An antibody Fv against a plasmid-encoded fimbriae regulation protein

The target is the plasmid-encoded fimbriae regulation protein of Enterobacterales, or a domain of it: MMLNRKDADYYLGKEIMLARIRRGALIPAKVNEEHFWLLIGISSIHSEKIIQALRDYLVFGVSRKDVCERYEVNNGYFSTSLNRLSRISQAAAQMVVYYS

The starting Fv, with heavy (HC) and light (LC) chains each numbered sequentially, is: VH: EVQLVQSGAEVKKPGSSVKVSCKASGGLFILYAISWVRQAPGQGLEWMGAIMPLIRYINYAQKFQGRVTITADESTSTAYMELSSLRSEDTAVYYCARGALGRGGLAYWGQGTLVTVSS VL: NFMLTQPHSVSESPGKTVTISCTRSSGSIRGFRVQWYQQRPGSAPTTVIYEYNKRPSGVPDRFSGSIDSSSNSASLTISGLKTEDEADYYCQSSGLTLFGVIFGGGTKLTVL

Predicted complex (target, then binder):
């Protein structure tokens, strides 16, 4: 019995997103605030402007354009900082097996 | 249950310093910013600064820069605010306050500490 | 720096509705979440509205919050006024600095 293509695409898209989250992907608007501060706490990110921009983007779902304008952050710098935090989150996700 | 318990009232002379403590219970102390807010008699609320121990970050309101020192002792879950070079206009109730998860603001407040500056 | 401007006082009769405004001098009101605090004499402030229009548990639903982007303001509305609502009310928003807090000047509500 064959699933139609629309149903299969929906389930595949959902599985891909869940796999990304399990590996530590940071989905805009979906990051818990305590989680965000824990990630910042183990990072080397110290710029007040970038921390505020990342918080508004990841925790509160403010658009990338708006956070960069609001805090006067260069878009390239925002992208680099987001990637740094994402790599830290990915490492943290791999650490789960060492805590119980 | 989050509780913020502050040290008792103090009477100080002009030119001296005062150090107010704020012991926090409930939750992970280092994870949350602790703000200090004062209120002079009959006046509004005035933010003085905040400390976030996890990231070793301190932010002072410009008005108090140079006179206020905010610290935290993680082993006792206690924040401190010290105000130096006291003047009569520093007579106020001093509050510590803490935010809540997912909320922008000061969800939990200490009982307040009255500091009276008089000769 | 920016300011949050509130009326100094408002008054209204029991059972009626009052609205207290909070106008931001610069930067969009939508960009900086607004909280409202109630303070009775001799007590620490308590939250009645957070994040523009959300009520903490235990706050009656006659307390509501709203924003108006065209006037760059937030509002606290108290319907069905009771004498126990007589207090000072402060709006609060974030500043541009991390963990920075700005308060409005406060509004004394009198219930006559």
């Amino acid at each position: 019995m064959m699933l139609n293509r629309k149903d299969a695409d929906y389930y595949l898209g959902k599985e891909i997103m869940l796999a990304r989250i399990r590996r530590g992907a940071l989905i805009p608007a979906k990051v818990n605030e305590e989680h965000f501060w824990l990630l910042i706490g183990i990072s080397s990110i110290h710029s007040e402007k970038i921390i505020q921009a990342l918080r508004d983007y990841l925790v509160f779902g403010v658009s990338r354009k708006d956070v960069c304008e609001r805090y006067e952050v260069n878009n390239g710098y925002f992208s680099t900082s987001l990637n740094r935090l994402s790599r830290i989150s990915q490492a943290a996700a791999q650490m789960v097996v060492y805590y119980s | 249950e989050v509780q913020l318990v502050q040290s008792g009232a103090e009477v100080k002379k002009p030119g001296s310093s005062v150090k107010v403590s704020c012991k926090a219970s409930g939750g992970l102390f280092i994870l949350y910013a602790i703000s200090w807010v004062r209120q002079a008699p009959g006046q509004g609320l005035e933010w003085m600064g905040a400390i976030m121990p996890l990231i070793r970050y301190i932010n002072y309101a410009q008005k108090f820069q140079g006179r206020v020192t905010i610290t935290a002792d993680e082993s006792t879950s206690t924040a401190y605010m010290e105000l130096s070079s006291l003047r009569s206009e520093d007579t106020a109730v001093y509050y510590c306050a803490r935010g809540a998860l997912g909320r922008g603001g000061l969800a939990y407040w200490g009982q307040g500490t009255l500091v009276t500056v008089s000769s | 720096n920016f300011m949050l401007t509130q009326p100094h006082s408002v008054s209204e009769s029991p059972g009626k509705t009052v609205t207290i405004s909070c106008t931001r001098s610069s930067g969009s009101i939508r960009g900086f979440r607004v909280q409202w605090y109630q303070q009775r004499p001799g007590s620490a402030p308590t939250t009645v509205i957070y994040e523009y229009n959300k009520r903490p548990s235990g706050v009656p639903d006659r307390f509501s919050g709203s924003i108006d982007s065209s006037s760059n303001s937030a509002s606290l509305t108290i319907s069905g006024l009771k004498t126990e609502d007589e207090a000072d009310y402060y709006c609060q928003s974030s500043g541009l600095t991390l963990f920075g807090v700005i308060f409005g000047g406060g509004t004394k509500l009198t219930v006559l």

Every structure and every verdict on binding here comes from computed predictions of the interface, not from measurement.

The first candidate carries LC L96F and LC T97Q. LC Leu96 hydrogen-bonds through its backbone to the target's Gln52, while LC Thr97 only grazes the target's Glu48 and Gln52. The pair is predicted to be neutral for binding and is not kept. Both new residues repeat the old contacts, probably because a main-chain bond can survive a change of side chain.

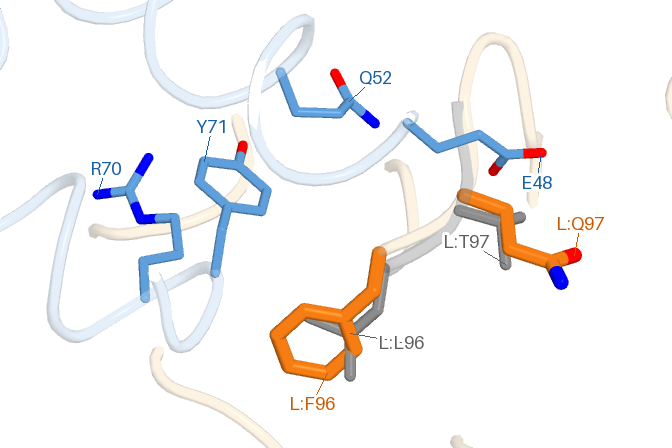
LC L96F and LC T97Q, with old side chains gray, new ones orange, and target Glu48, Gln52, Arg70 and Tyr71 blue. Each close-up shows one of several predicted models, with close polar atoms joined by dashes; the discussion ignores those that don't recur across predictions.

LC L98Y replaces a leucine that rests against target Trp37, Glu48 and Gln52 and bonds to Glu48 through its backbone. When it is applied, binding is expected to weaken sharply, so the starting design stands. The tyrosine cannot be placed reliably and its contacts are unknown; its ring may be too large for the site.

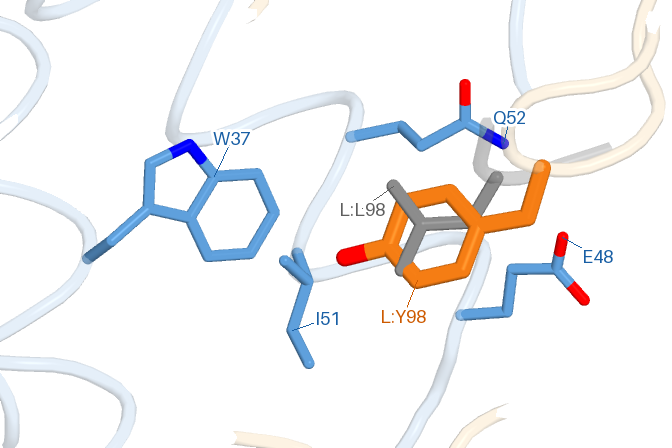
LC L98Y beside target Trp37, Glu48, Ile51 and Gln52.

HC L101S and LC G31A come together. HC Leu101 lies against target Glu33 and Glu34, and the backbone of LC Gly31 bonds to target Arg70. This candidate far outperforms the starting design in predicted binding and becomes the best design so far. The serine hydrogen-bonds to Glu34 and the alanine keeps the Arg70 bond, although LC Leu98 loses its bond to target Glu48. A small hydroxyl side chain plausibly suits the acidic patch better than leucine, but this candidate alone cannot assign the credit.

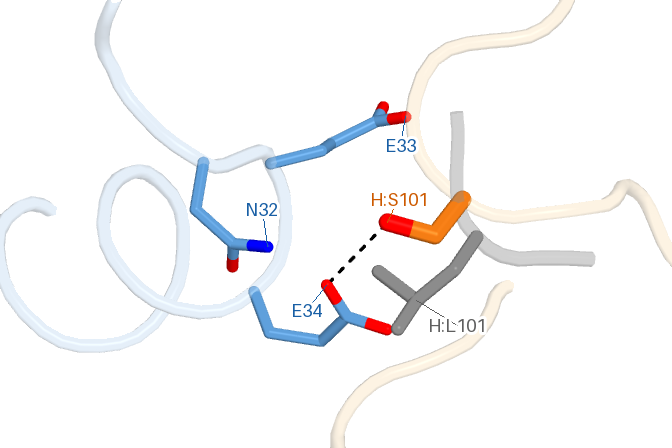
HC L101S beside target Asn32, Glu33 and Glu34.

HC G102S adds a side chain to a glycine whose backbone bonds to target Glu33. The computed result is a loss in affinity, and the glycine stays. Serine gives up the bond and only brushes target Glu33 and Arg55; contacts gained by HC Leu31 and LC Leu98 do not compensate. Glycine allows backbone angles that other residues resist, and the loop may need them to reach Glu33.

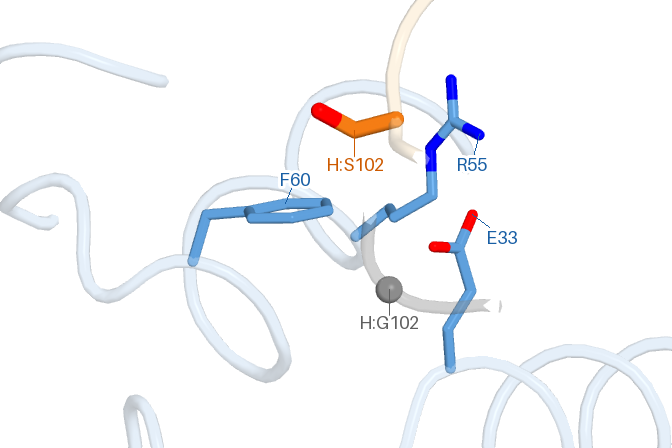
HC G102S near target Glu33, Arg55 and Phe60, with the old binder laid onto the new pose.

LC A31G is paired with LC T97S. The alanine's backbone bonds to target Arg70, and the threonine sits at the fringe of target Glu48 and Gln52. Predicted binding afterwards is about the same, and neither replacement is retained. These contacts persist, and LC Leu98 regains its Glu48 bond. Since restoring glycine appears to cost little, the earlier gain probably comes mainly from HC L101S.

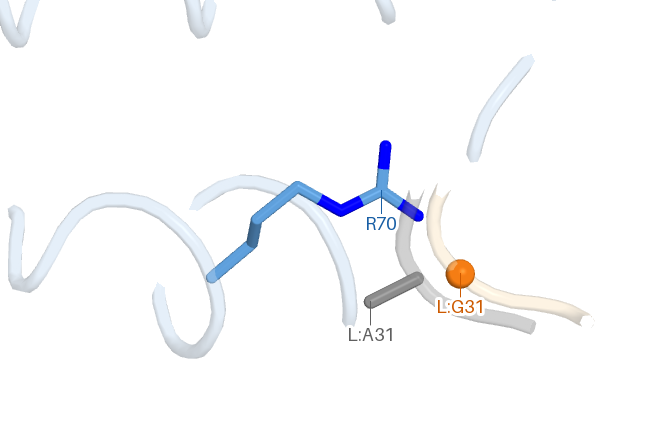
LC A31G beside target Arg70.

HC Y57I removes a tyrosine that both presses against target Glu48 and hydrogen-bonds to it. The replacement is modelled as neutral for binding, so tyrosine remains. Isoleucine keeps the packing while HC Asn59 forms a hydrogen bond to Glu48, which may make up for the missing hydroxyl.

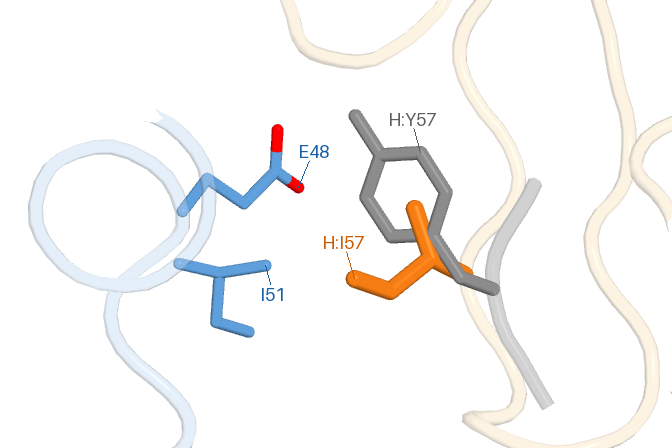
HC Y57I beside target Glu48 and Ile51.

HC Y57H and HC G102W alter the same tyrosine at target Glu48 and the glycine bonded to target Glu33. With both applied, the hold on the target is predicted to weaken, and the pair is set aside. Histidine lies against Glu48 without a hydrogen bond, and tryptophan scarcely meets Glu33, though LC Leu96 and LC Leu98 gain contacts. The lost Glu33 bond echoes HC G102S and is a likely cause, but the histidine may contribute.

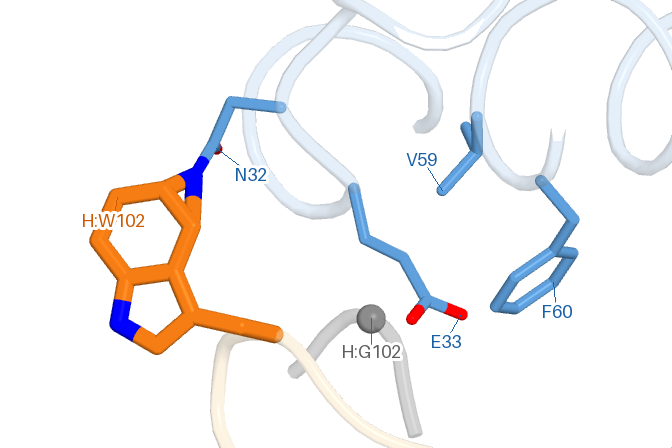
HC G102W beside target Asn32, Glu33, Val59 and Phe60.

LC A31D puts a carboxylate on the residue whose backbone bonds to target Arg70. This candidate underperforms the best design so far in predicted binding, and alanine is retained. Aspartate keeps the bond and adds both packing and a salt bridge with Arg70, so the contacts do not explain the result. An exposed ion pair may fail to repay the cost of stripping water from its charges.

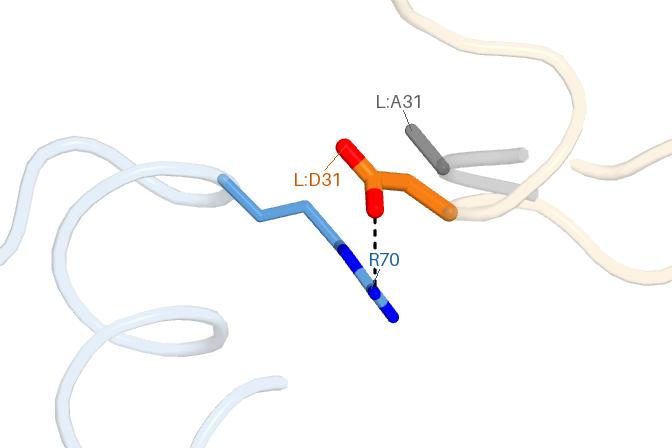
LC A31D beside target Arg70.

LC F32P and LC F99L each remove an aromatic ring, the former lying on target Arg70 and Tyr71 and the latter on target Trp37. The prediction is a large loss in affinity, and both rings stay. Proline hardly reaches Arg70 and leucine hardly reaches Trp37, while HC Ser101 gains a bond to target Asn32. Lost aromatic packing is the likely cause, perhaps with loop distortion by proline, but the share of each replacement is unknown.

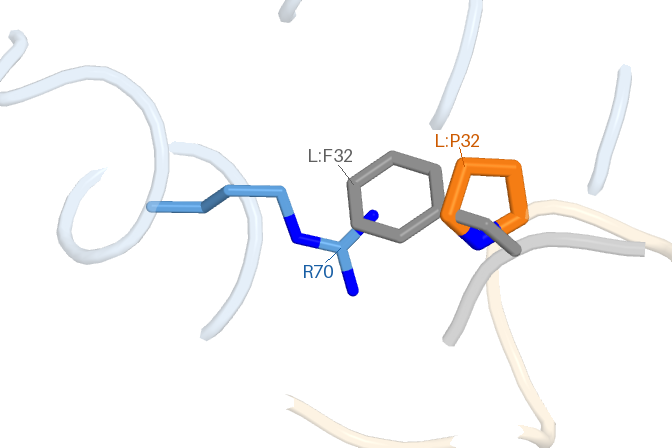
LC F32P near target Arg70, with the old binder laid onto the new pose.

HC L54I exchanges a leucine that sits against target Trp37 and Gly41 for its isomer. Binding is predicted to be stronger, making this the best design so far. Isoleucine keeps those contacts and also reaches target Leu38. HC Leu31 gains packing with Trp37 as HC Ile55 loses it, and LC Ala31 settles against target Arg70. As the isomers are alike in size and polarity, the gain probably reflects shape and the resettling of nearby residues.

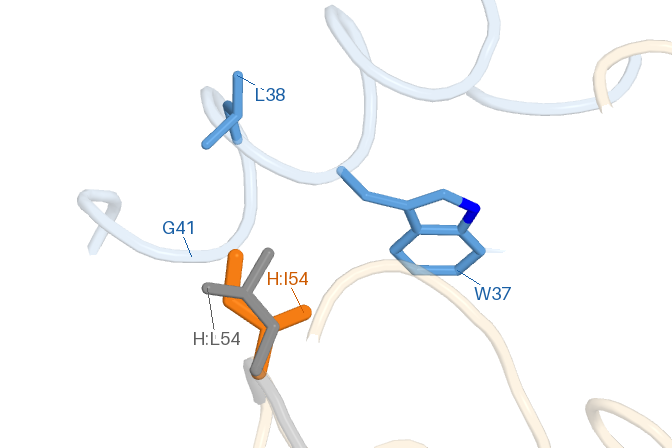
HC L54I beside target Trp37, Leu38 and Gly41.

The next candidate combines HC Y32D with LC L98P. The tyrosine touches and hydrogen-bonds to target Glu34; the leucine lies against target Glu48 and Gln52, with a backbone bond to Glu48. With these replacements, binding is expected to weaken greatly, and neither is kept. Neither new residue has a dependable modelled position, so only general chemistry offers a guide: aspartate could repel Glu34, and proline has no backbone NH to donate to Glu48.

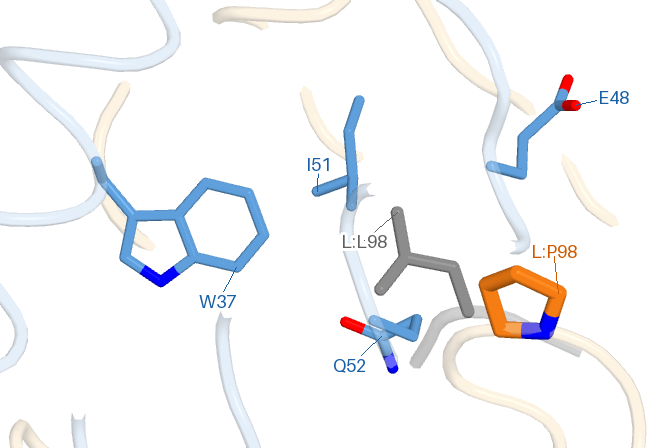
LC L98P beside target Trp37, Glu48, Ile51 and Gln52.

HC G104P stiffens the chain at a glycine in only glancing contact with target Phe60. The candidate roughly matches the best design so far in predicted binding and is not adopted. Proline meets Phe60 just as lightly, while LC Leu96 gains packing with target Tyr71 and LC Arg33 is no longer near target Arg70. This position apparently has little need of glycine's flexibility.

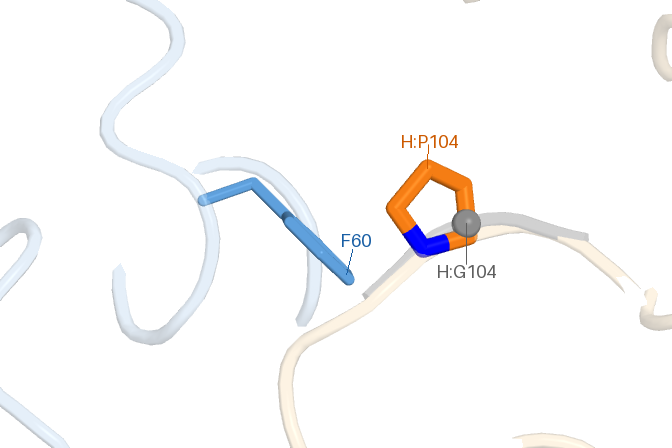
HC G104P beside target Phe60.

HC I54N accompanies LC S94E. The isoleucine lies against target Trp37, Leu38 and Gly41, whereas the serine has no lasting contact with the target. The computed result is a gain in affinity, and both replacements enter the best design so far. Asparagine trades the packing for a hydrogen bond to the backbone of Trp37, and the glutamate makes no stable contact. LC Phe32 gains packing with target Tyr71, LC Ala31 loses packing with target Arg70, and LC Arg33 comes near target Arg55. Either the change at HC position 54 or an indirect effect of the glutamate could be responsible.

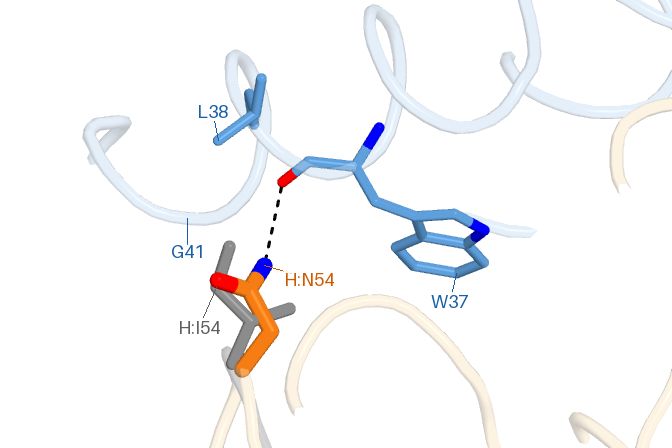
HC I54N beside target Trp37, Leu38 and Gly41.

HC Y57F and LC L98K change the tyrosine bonded to target Glu48 and the leucine now nestled among target Trp37, Ile51 and Gln52. Predicted binding is much weaker, and the pair is dropped. Phenylalanine keeps only the packing with Glu48. Lysine lies along Glu48 and Gln52, leaving Trp37 and Ile51, and LC Leu96 loses its Gln52 bond, though some packing is gained elsewhere. Because HC Y57I removes the hydroxyl without evident harm, a charge in the leucine's largely nonpolar site is the likelier cause.

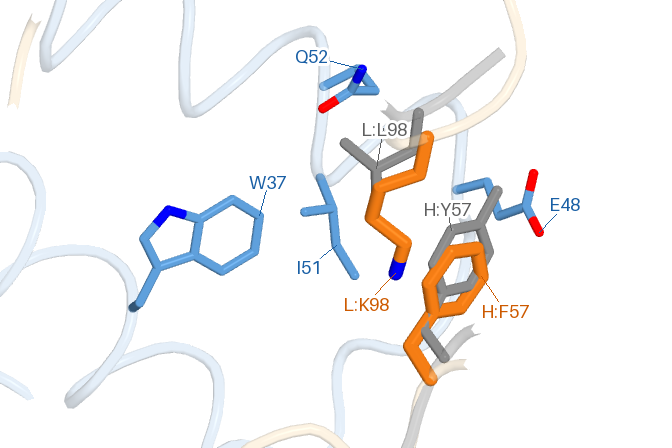
LC L98K and HC Y57F beside target Trp37, Glu48, Ile51 and Gln52.

HC G99W is combined with LC R33P. The glycine makes no consistent target contact; the arginine forms a salt bridge with target Asp56 and rests on Phe60, close to the like charges of target Arg55 and Arg70. The combination is predicted to be unfavorable for binding and is not kept. Neither new residue engages the target steadily, and LC Ala31, LC Phe32 and LC Glu51 all lose contacts, suggesting that proline disturbs its surroundings. HC Arg103 takes over Asp56 and Phe60, evidently without making good the loss.

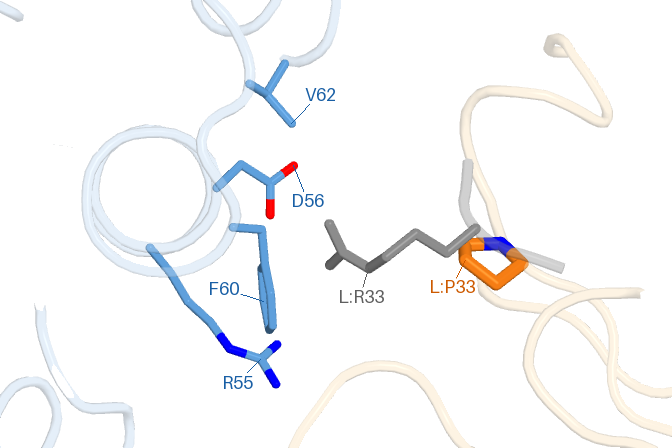
LC R33P beside target Arg55, Asp56, Phe60 and Val62.

HC Y57R and HC S101H replace the tyrosine at target Glu48 and a serine that now only skims target Asn32, Glu33 and Glu34. When both are applied, binding is expected to weaken, so neither is carried forward. Arginine forms a salt bridge with Glu48 and bonds to the backbone of target His46, while histidine touches and hydrogen-bonds to Asn32 and Glu33. These added contacts do not account for the outcome. LC Leu98 parts from target Trp37, which may matter, as may the extra bulk at HC position 101.

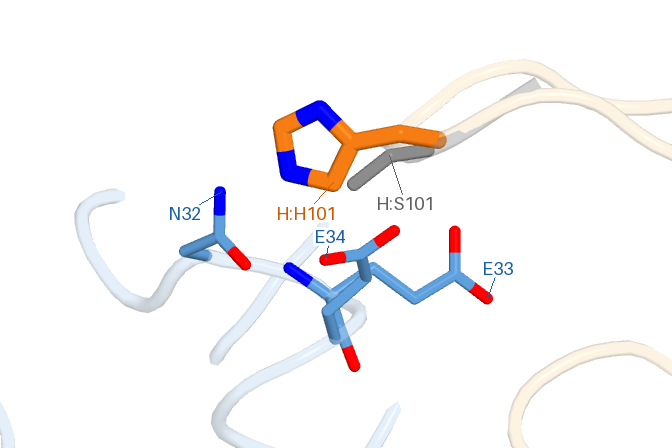
HC S101H beside target Asn32, Glu33 and Glu34.

HC S101L and LC L96D change that same lightly engaged serine and the leucine whose backbone bonds to target Gln52. Modelled binding falls far below that of the best design so far, which stands. The restored leucine lies against target Glu34 and the aspartate keeps the Gln52 bond, but LC Arg33 loses its salt bridge to target Asp56, and LC Phe32 and LC Glu51 lose packing. The result fits a mismatch between leucine and the acidic patch, although the new charge may also do harm.

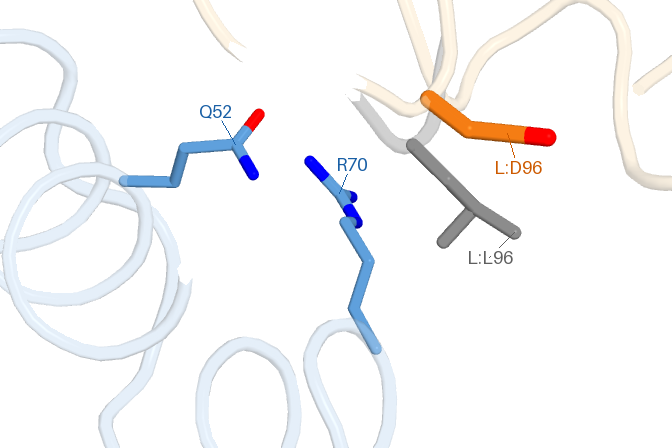
LC L96D beside target Gln52 and Arg70.

HC N54S shortens the asparagine that bonds to the backbone of target Trp37. The prediction is essentially no change in affinity, and asparagine stays. Serine loses the bond and only grazes target Trp37 and Gly41, while HC Ile55 regains packing with Trp37. The bond thus seems dispensable, or replaceable by neighboring packing.

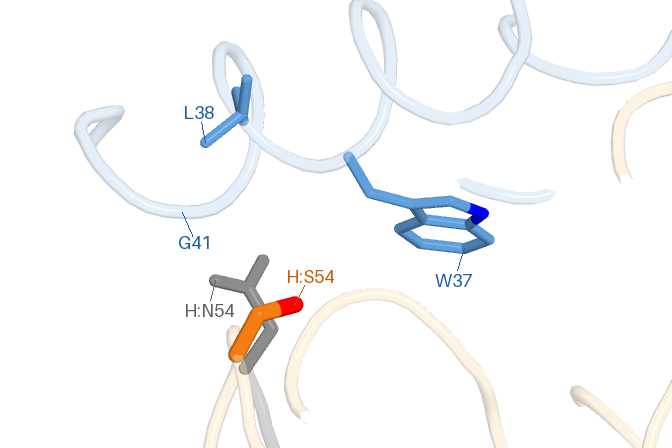
HC N54S beside target Trp37, Leu38 and Gly41.

The best design overall carries HC L54N, HC L101S, LC G31A and LC S94E. Its interface is modelled with confidence, and it is predicted to bind far better than the starting design.

Its sequence is: VH: EVQLVQSGAEVKKPGSSVKVSCKASGGLFILYAISWVRQAPGQGLEWMGAIMPNIRYINYAQKFQGRVTITADESTSTAYMELSSLRSEDTAVYYCARGASGRGGLAYWGQGTLVTVSS VL: NFMLTQPHSVSESPGKTVTISCTRSSGSIRAFRVQWYQQRPGSAPTTVIYEYNKRPSGVPDRFSGSIDSSSNSASLTISGLKTEDEADYYCQSEGLTLFGVIFGGGTKLTVL

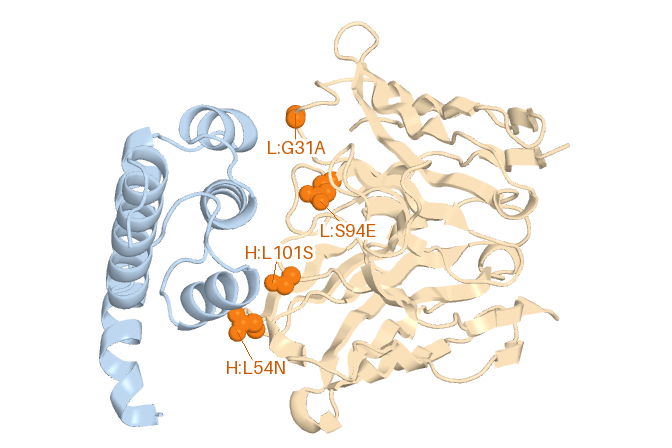
The final complex, with the target pale blue, the binder pale orange, and side chains that differ from the start as orange spheres.

The predictions favor a binder that surrounds target Trp37 with nonpolar side chains: HC Leu31, HC Met52, LC Leu98 and LC Phe99. Every candidate that replaces LC Leu98, whether by tyrosine, proline or lysine, fares far worse, though only tyrosine is tried alone. Paired replacements also support keeping the ring of LC Phe32 against target Arg70 and Tyr71, LC Arg33 at target Asp56 and Phe60, and HC Tyr32 at target Glu34.

Beside target Glu33 and Glu34, the predictions favor a small polar residue at HC position 101 and glycine at HC position 102. At HC position 54, isoleucine improves on leucine, and asparagine or serine serves well alongside LC Glu94. HC positions 57 and 104 and LC position 97 tolerate some variation. The changes to avoid are those that strip out aromatic packing, put proline at a contact residue, or add a charge merely to make a salt bridge, since the candidates with new ion pairs to target Arg70 or Glu48 are predicted to bind less well.